# A nanobody against an Actinomadura DUF1844 protein

Target, a DUF1844 domain-containing protein from Actinomadura: MSAGTDREIGEELLLLTAYLLSSGRGLFDEPRAYGPLRCADAARRALALAEQSGIDNEEVHAIRTRLDDVVQGAMGETQLDDLLDHLCERMATVLHDSDLITPTQT

Starting nanobody: QVQLQESGGGLVQAGGSLRLSCAASGNTFNVNFMGWYRQAPGKEREFVAAIAGNGIPAYADSVKGRFTISRDNAKNTVYLQMNSLKPEDTAVYYCASDGALYWGQGTQVTVSS

Co-folded model of the target and the binder:
């Protein structure tokens, strides 16, 4: 990965950090139901950055695409907790069963 | 990043109505939560209403039943329909997005008796 690409991702991580800090502060005043949506949106942005950094995994892309629908599309209020449960399971499976994470040296 | 521009403020008699608009431009990939805050002179800024990209709205207790928030995702614009206005609603109304990360410059709403 080139130095220019590393700097671009670094800048996007700073913007994501600003978003997370402002979200944490704003949720003291905003509806509590927005907390899970804010987390889903942040996860969406983080996965987009992972894809930009060179992660090319079918399930990662599918999870990110599903998160796009969660935060930008119309969905029923009773579906969000079940959906996040399933996305958590899918993400855990990706992290466990893929070689995307470099093993710690023993 | 994101620029927010409010419009629709003005002077109205008590019992009247106004419709505020807020258009977002710039990097709108990250504009999924939009809402309204207001600040009366000498008071702290307070939450009024918000709407998520999926259409779920929320309102402060003081405006429930009188104000309706909506959004047009194709235009990245939110609307605040304010009915049955009271002198207590007099304030500068600010559009905000992304957990109050981005703010507009504000639009004055004045409700006279």
């Amino acid at each position: 990965m080139s130095a220019g690409t590393d700097r671009e991702i670094g800048e996007e991580l700073l913007l994501l950090t600003a978003y997370l800090l402002s979200s944490g502060r704003g949720l003291f005043d905003e509806p509590r139901a927005y907390g899970p949506l804010r987390c889903a949106d942040a996860a969406r942005r983080a996965l987009a950055l992972a894809e930009q950094s060179g992660i090319d995994n079918e399930e990662v892309h599918a999870i990110r695409t599903r998160l796009d629908d969660v935060v930008q599309g119309a969905m029923g209020e009773t579906q969000l907790d079940d959906l996040l449960d399933h996305l958590c399971e899918r993400m855990a499976t990706v992290l466990h069963d893929s070689d995307l994470i470099t093993p710690t040296q023993t | 990043q994101v620029q927010l521009q409010e419009s629709g403020g003005g002077l109205v008699q008590a019992g009247g109505s106004l419709r505020l608009s807020c258009a977002a431009s710039g990097n709108t990939f990250n504009v999924n939560f939009m809402g309204w805050y207001r600040q009366a002179p000498g008071k702290e800024r307070e939450f009024v209403a918000a709407i998520a990209g999926n259409g779920i709205p929320a309102y402060a207790d003081s405006v429930k039943g009188r104000f309706t928030i909506s959004r047009d995702n194709a235009k990245n614009t939110v609307y605040l329909q304010m009915n049955s206005l009271k002198p207590e609603d007099t304030a500068v109304y600010y559009c905000a997005s992304d957990g109050a990360l981005y703010w507009g410059q504000g639009t004055q709403v004045t409700v006279s008796s």

The site is mostly helical, combining the target's aromatic and aliphatic Y19, Y34, L37 and V71 with its charged R38, D41, R44 and R45. Numbering is sequential along each chain and follows no antibody scheme.

Every structure here is predicted, and every binding outcome is inferred from those structures without measurement. Each trial mutates the reference, the best design so far.

## CDR2 and its surroundings

Problem: Does I56N bring about stronger binding than that of the starting design?

Solution: No; predicted binding matches the reference, which stays. Binder residue 56 stops packing against target Y34 but keeps its backbone hydrogen bond there, while binder N54 gains one to target V71. These changes may offset each other.

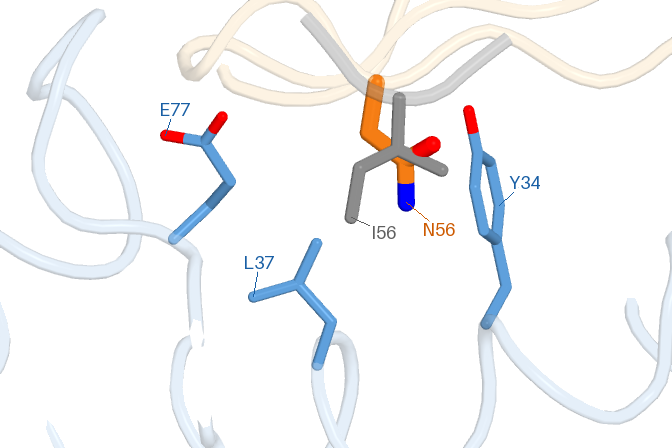
I56N beside target Y34, L37 and E77, with the old side chain gray, the new one orange and target residues blue. Only one of the repeated predictions is pictured each time, with dashes for its possible hydrogen bonds; the description keeps to bonds found in a majority of the models.

Problem: Suppose N30A/G53L/N54Q/A58L were present. Would this nanobody become a poorer binder?

Solution: Yes, a poorer one by prediction, so the reference stands. The variant cannot be placed reliably. Alanine cannot make binder N30's side-chain hydrogen bond to target R45, and the three larger side chains may crowd the interface.

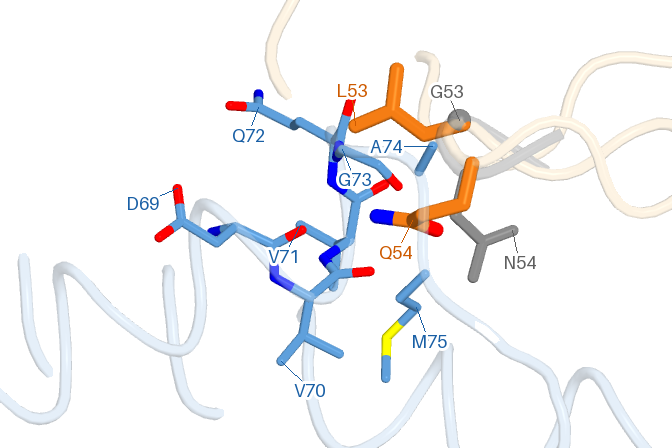
G53L/N54Q near target V70, V71, Q72 and G73, with the variant laid onto the reference pose.

## CDR3 and the opposite rim

Problem: Is the A100I variant a stronger binder than the reference?

Solution: Yes, predicted stronger, and A100I is carried forward. Alanine made no consistent contact, whereas isoleucine reaches target S22. The added packing probably explains the gain.

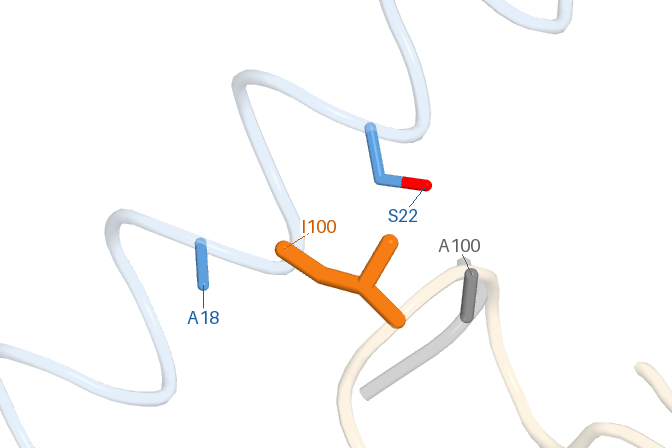
A100I near target A18 and S22, with the old binder laid onto the new pose.

Problem: Briefly: A58L/L101F and binding?

Solution: The pair impairs predicted binding and is dropped. Binder L58 adds contact with target Y34, and F101 trades packing against target Y19 for a backbone hydrogen bond to S22. Binder F29 loses its hold on target R44 and A48, which may outweigh the additions.

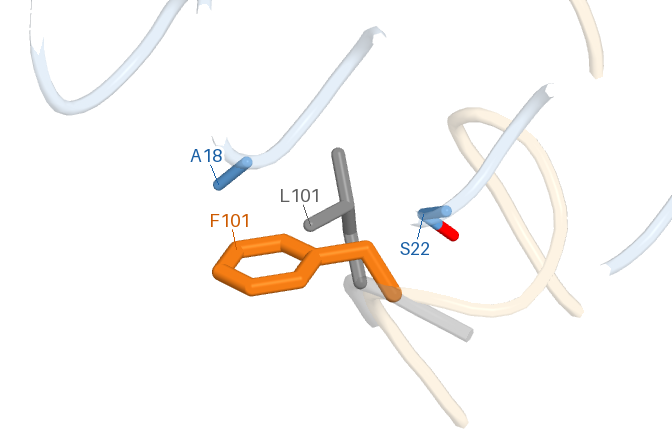
L101F near target A18 and S22, with the old binder laid onto the new pose.

Problem: Does N54W/D98W bring about stronger binding than that of the reference?

Solution: No, predicted binding weakens greatly, and neither mutation is kept. No dependable pose emerges. Binder D98 formed a salt bridge with target R45, which tryptophan cannot replace, and N54 only grazed a surface that may lack room for a large ring.

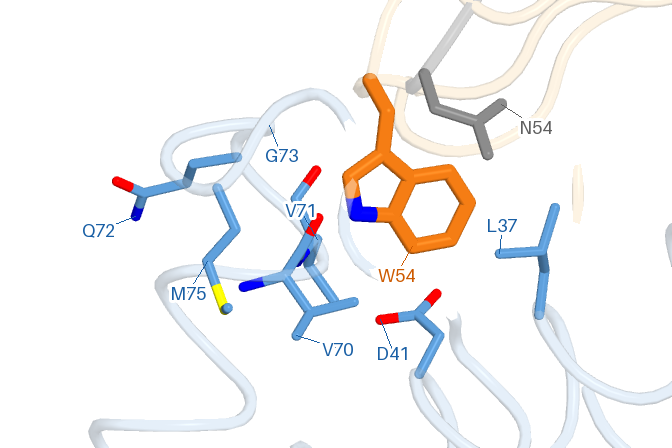
N54W near target L37, V71, G73 and M75.

## The loops around the target's Y34 and D41

Problem: Suppose A50Y/I51Y/N54G/G99R were present. Would the binder become poorer?

Solution: Yes, it is computed to be poorer and is set aside. Binder Y50 reaches target E30, R99 forms a salt bridge with that glutamate, and G54 bonds to the backbone of target V70. Binder Y51 still only brushes target Y34. Meanwhile, binder A52 loses its hydrogen bond to Y34 and L101 leaves target Y19, losses that may matter more.

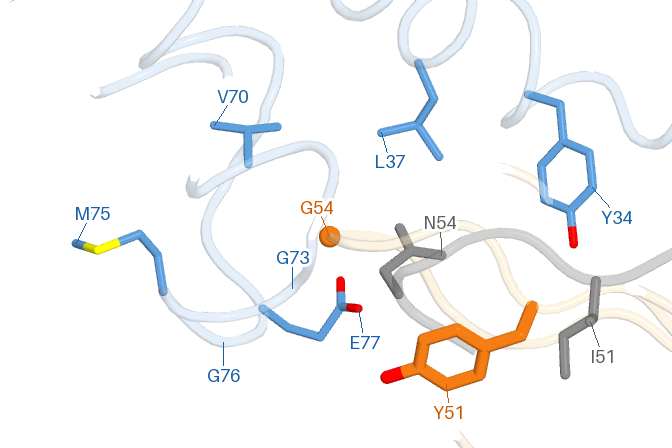
I51Y/N54G near target Y34, L37, V70 and G73.

Problem: Is the N32D variant a stronger binder than the reference?

Solution: No, predicted weaker, so N32 stays. This binder asparagine hydrogen-bonds to target D41 and rests against V71. The variant's placement is uncertain, but aspartate removes a hydrogen-bond donor and would probably repel D41.

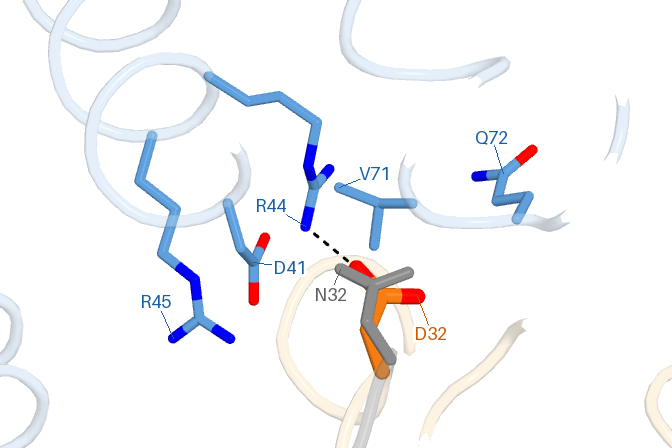
N32D near target D41, R44, R45 and V71.

Problem: Briefly: A52F/G55V/D98E/G99S and binding?

Solution: The set improves predicted binding and joins the reference. Binder F52 extends alanine's contact with target Y34 to L37, D41 and V71, while V55 newly touches target G73. Binder E98 keeps the salt bridge to target R45 without aspartate's closeness to the like-charged D41. Where glycine had no lasting contact, binder S99 hydrogen-bonds to target S22, E30 and R38. Better packing and polar pairing plausibly outweigh binder F29's lost contacts, though no single mutation can be credited.

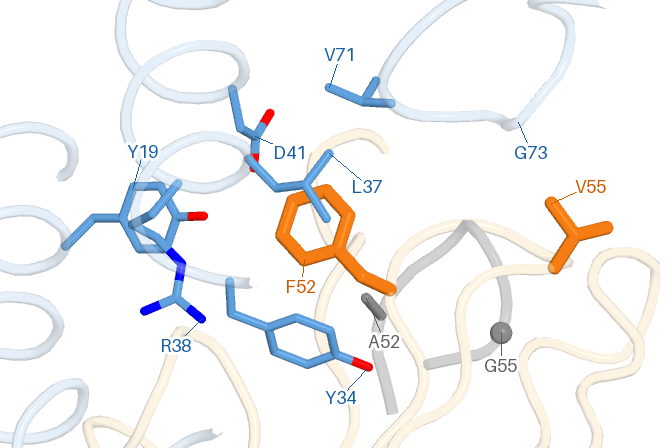
A52F/G55V near target Y34, L37, D41, V71 and G73.

Problem: Does A58L alone bring about stronger binding than that of the reference?

Solution: No, modelled binding weakens, and A58 stays. Alanine touched target P31 and Y34, but leucine touches only Y34. Although contacts form elsewhere, binder F52 and I56 lose their backbone hydrogen bonds to Y34, suggesting that the extra bulk displaces CDR2.

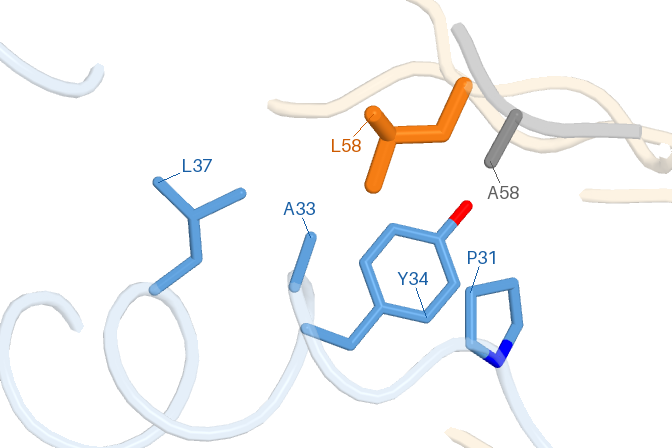
A58L near target P31, A33, Y34 and L37.

Problem: Suppose A50W/I56Y/A58L/I100T were present. Would the nanobody bind more poorly?

Solution: Yes, far more poorly by prediction, so the set is discarded. With no trustworthy pose, the likely reasons are three enlarged side chains crowding target Y34 and threonine giving up some of binder I100's packing against target S22, R25 and G26.

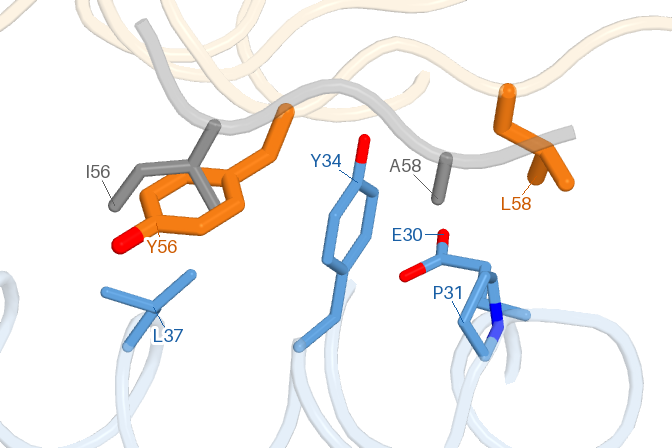
I56Y/A58L near target E30, P31, Y34 and L37.

## The polar contacts of CDR1 and CDR3

Problem: Is the N32F/P57K/E98D/S99G variant a stronger binder than the reference?

Solution: No, predicted far weaker, and the reference holds. The complex is too uncertain to read. Phenylalanine cannot reproduce binder N32's hydrogen bond to target D41, and glycine lacks binder S99's hydroxyl. Shortening the acid at 98 or replacing the peripheral P57 may also contribute.

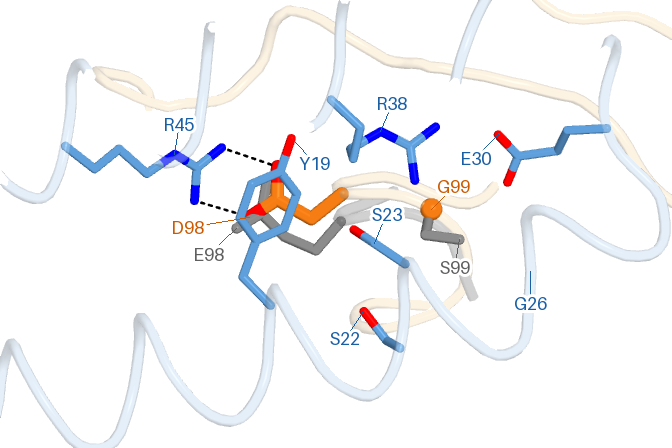
E98D/S99G near target S22, E30, R38 and R45.

Problem: Briefly: N32K/F52Y/E98W/Y102R and binding?

Solution: The set severely impairs predicted binding and is dropped. No reliable placement is found. Binder E98's salt bridge to target R45 becomes impossible, while lysine and tyrosine may fit poorly where binder N32 and F52 met target D41 and V71. Binder Y102 had only skimmed target L15.

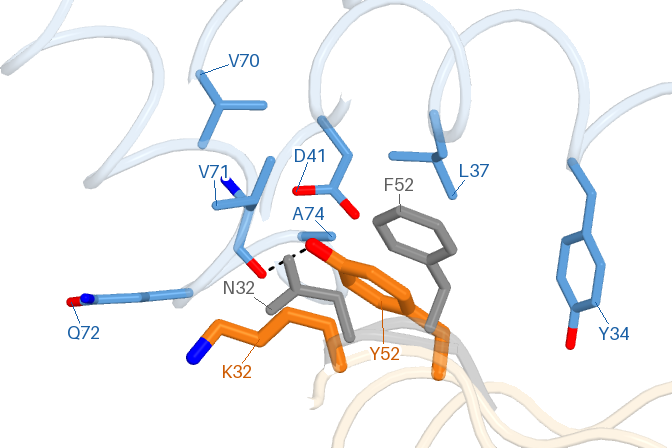
N32K/F52Y near target Y34, L37, D41 and V71.

Problem: Does G53Y/A58L/S99G/L101I bring about stronger binding than that of the reference?

Solution: No, computed binding weakens sharply, and nothing is retained. The pose is unresolved. The set repeats the unfavorable A58L, removes binder S99's hydroxyl, adds a ring near target V71 and reshapes the side chain against target A18. Their effects cannot be separated.

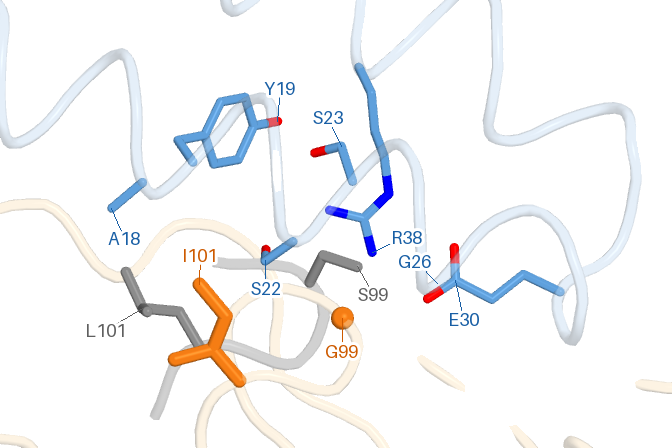
S99G/L101I near target A18, S22, E30 and R38.

Problem: Suppose F52A/G53A/E98D/S99G were present. Would this become a poorer binder?

Solution: Yes, a far poorer one in the prediction, leaving the reference unchanged. Binder D98 preserves glutamate's contacts, and residue 53 remains marginal. However, binder A52 scarcely reaches target Y34, and G99 loses the hydrogen bonds to target S22, E30 and R38. Those losses are the likeliest explanation.

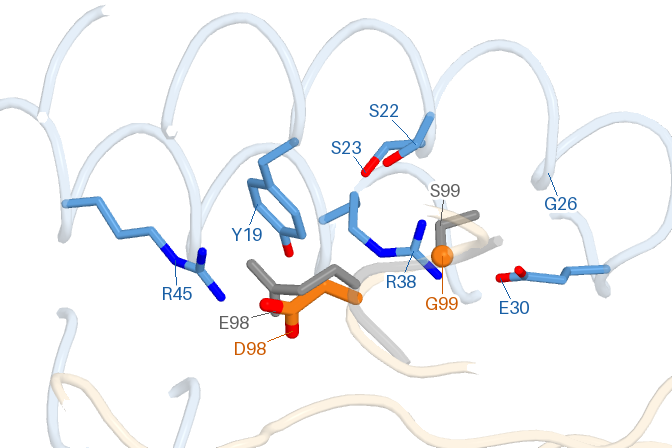
E98D/S99G beside target Y19, S22, E30, R38 and R45.

## The tip and flank of CDR2

Problem: Is the I56N/A58G variant a stronger binder than the reference?

Solution: Yes, predicted stronger, and both mutations are kept. Binder N56 retains the backbone hydrogen bond to target Y34 and the contact with L37. Binder G58 nearly loses touch with target P31 and Y34, while F52 gains target R38. Less bulk may let CDR2 settle. I56N was neutral in the starting design, but A58G is untested alone.

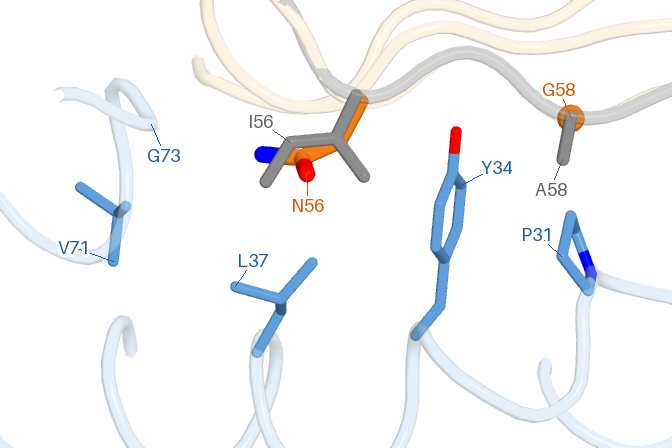
I56N/A58G near target P31, Y34 and L37.

Problem: Briefly: V55I and binding?

Solution: No appreciable effect is predicted, so V55 stays. Either side chain lies against target G73, suggesting that the extra carbon adds little. Elsewhere, one hydrogen bond is gained and some packing is lost.

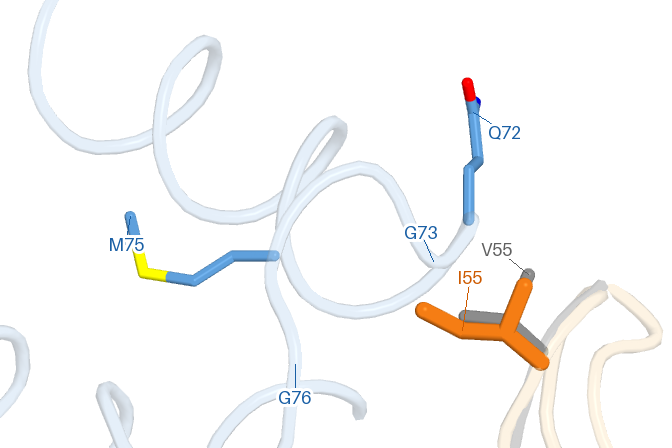
V55I near target Q72, G73, M75 and G76.

## The whole interface

The best design overall carries A52F/G55V/I56N/A58G/D98E/G99S/A100I. It is predicted to bind far better than the start, with moderate confidence in its modelled interface.

Final nanobody: QVQLQESGGGLVQAGGSLRLSCAASGNTFNVNFMGWYRQAPGKEREFVAAIFGNVNPGYADSVKGRFTISRDNAKNTVYLQMNSLKPEDTAVYYCASESILYWGQGTQVTVSS

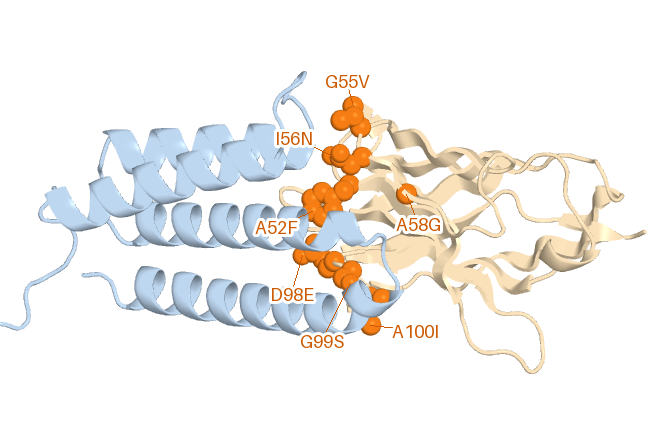
The final complex, with the target pale blue, the binder pale orange and side chains that differ from the start as orange spheres.

In the binder's CDR3, the predictions favor an acid at 98 for target R45, a small hydroxyl at 99 for target S22, E30 and R38, and isoleucine at 100 against S22. In CDR1, they favor a neutral hydrogen-bond donor at 32, facing target D41. In CDR2, they favor phenylalanine at 52 across target Y34, L37 and V71, valine or isoleucine at 55, and a small residue at 58, with backbone hydrogen bonds from 50, 52 and 56 to Y34 intact. Among the gains, only A100I is isolated.

The predictions disfavor aspartate at binder position 32 and leucine at 58. Less directly, from combined mutations, they argue against large rings at 50, 53, 54 or 98 and against stripping the side chains from 52 and 99.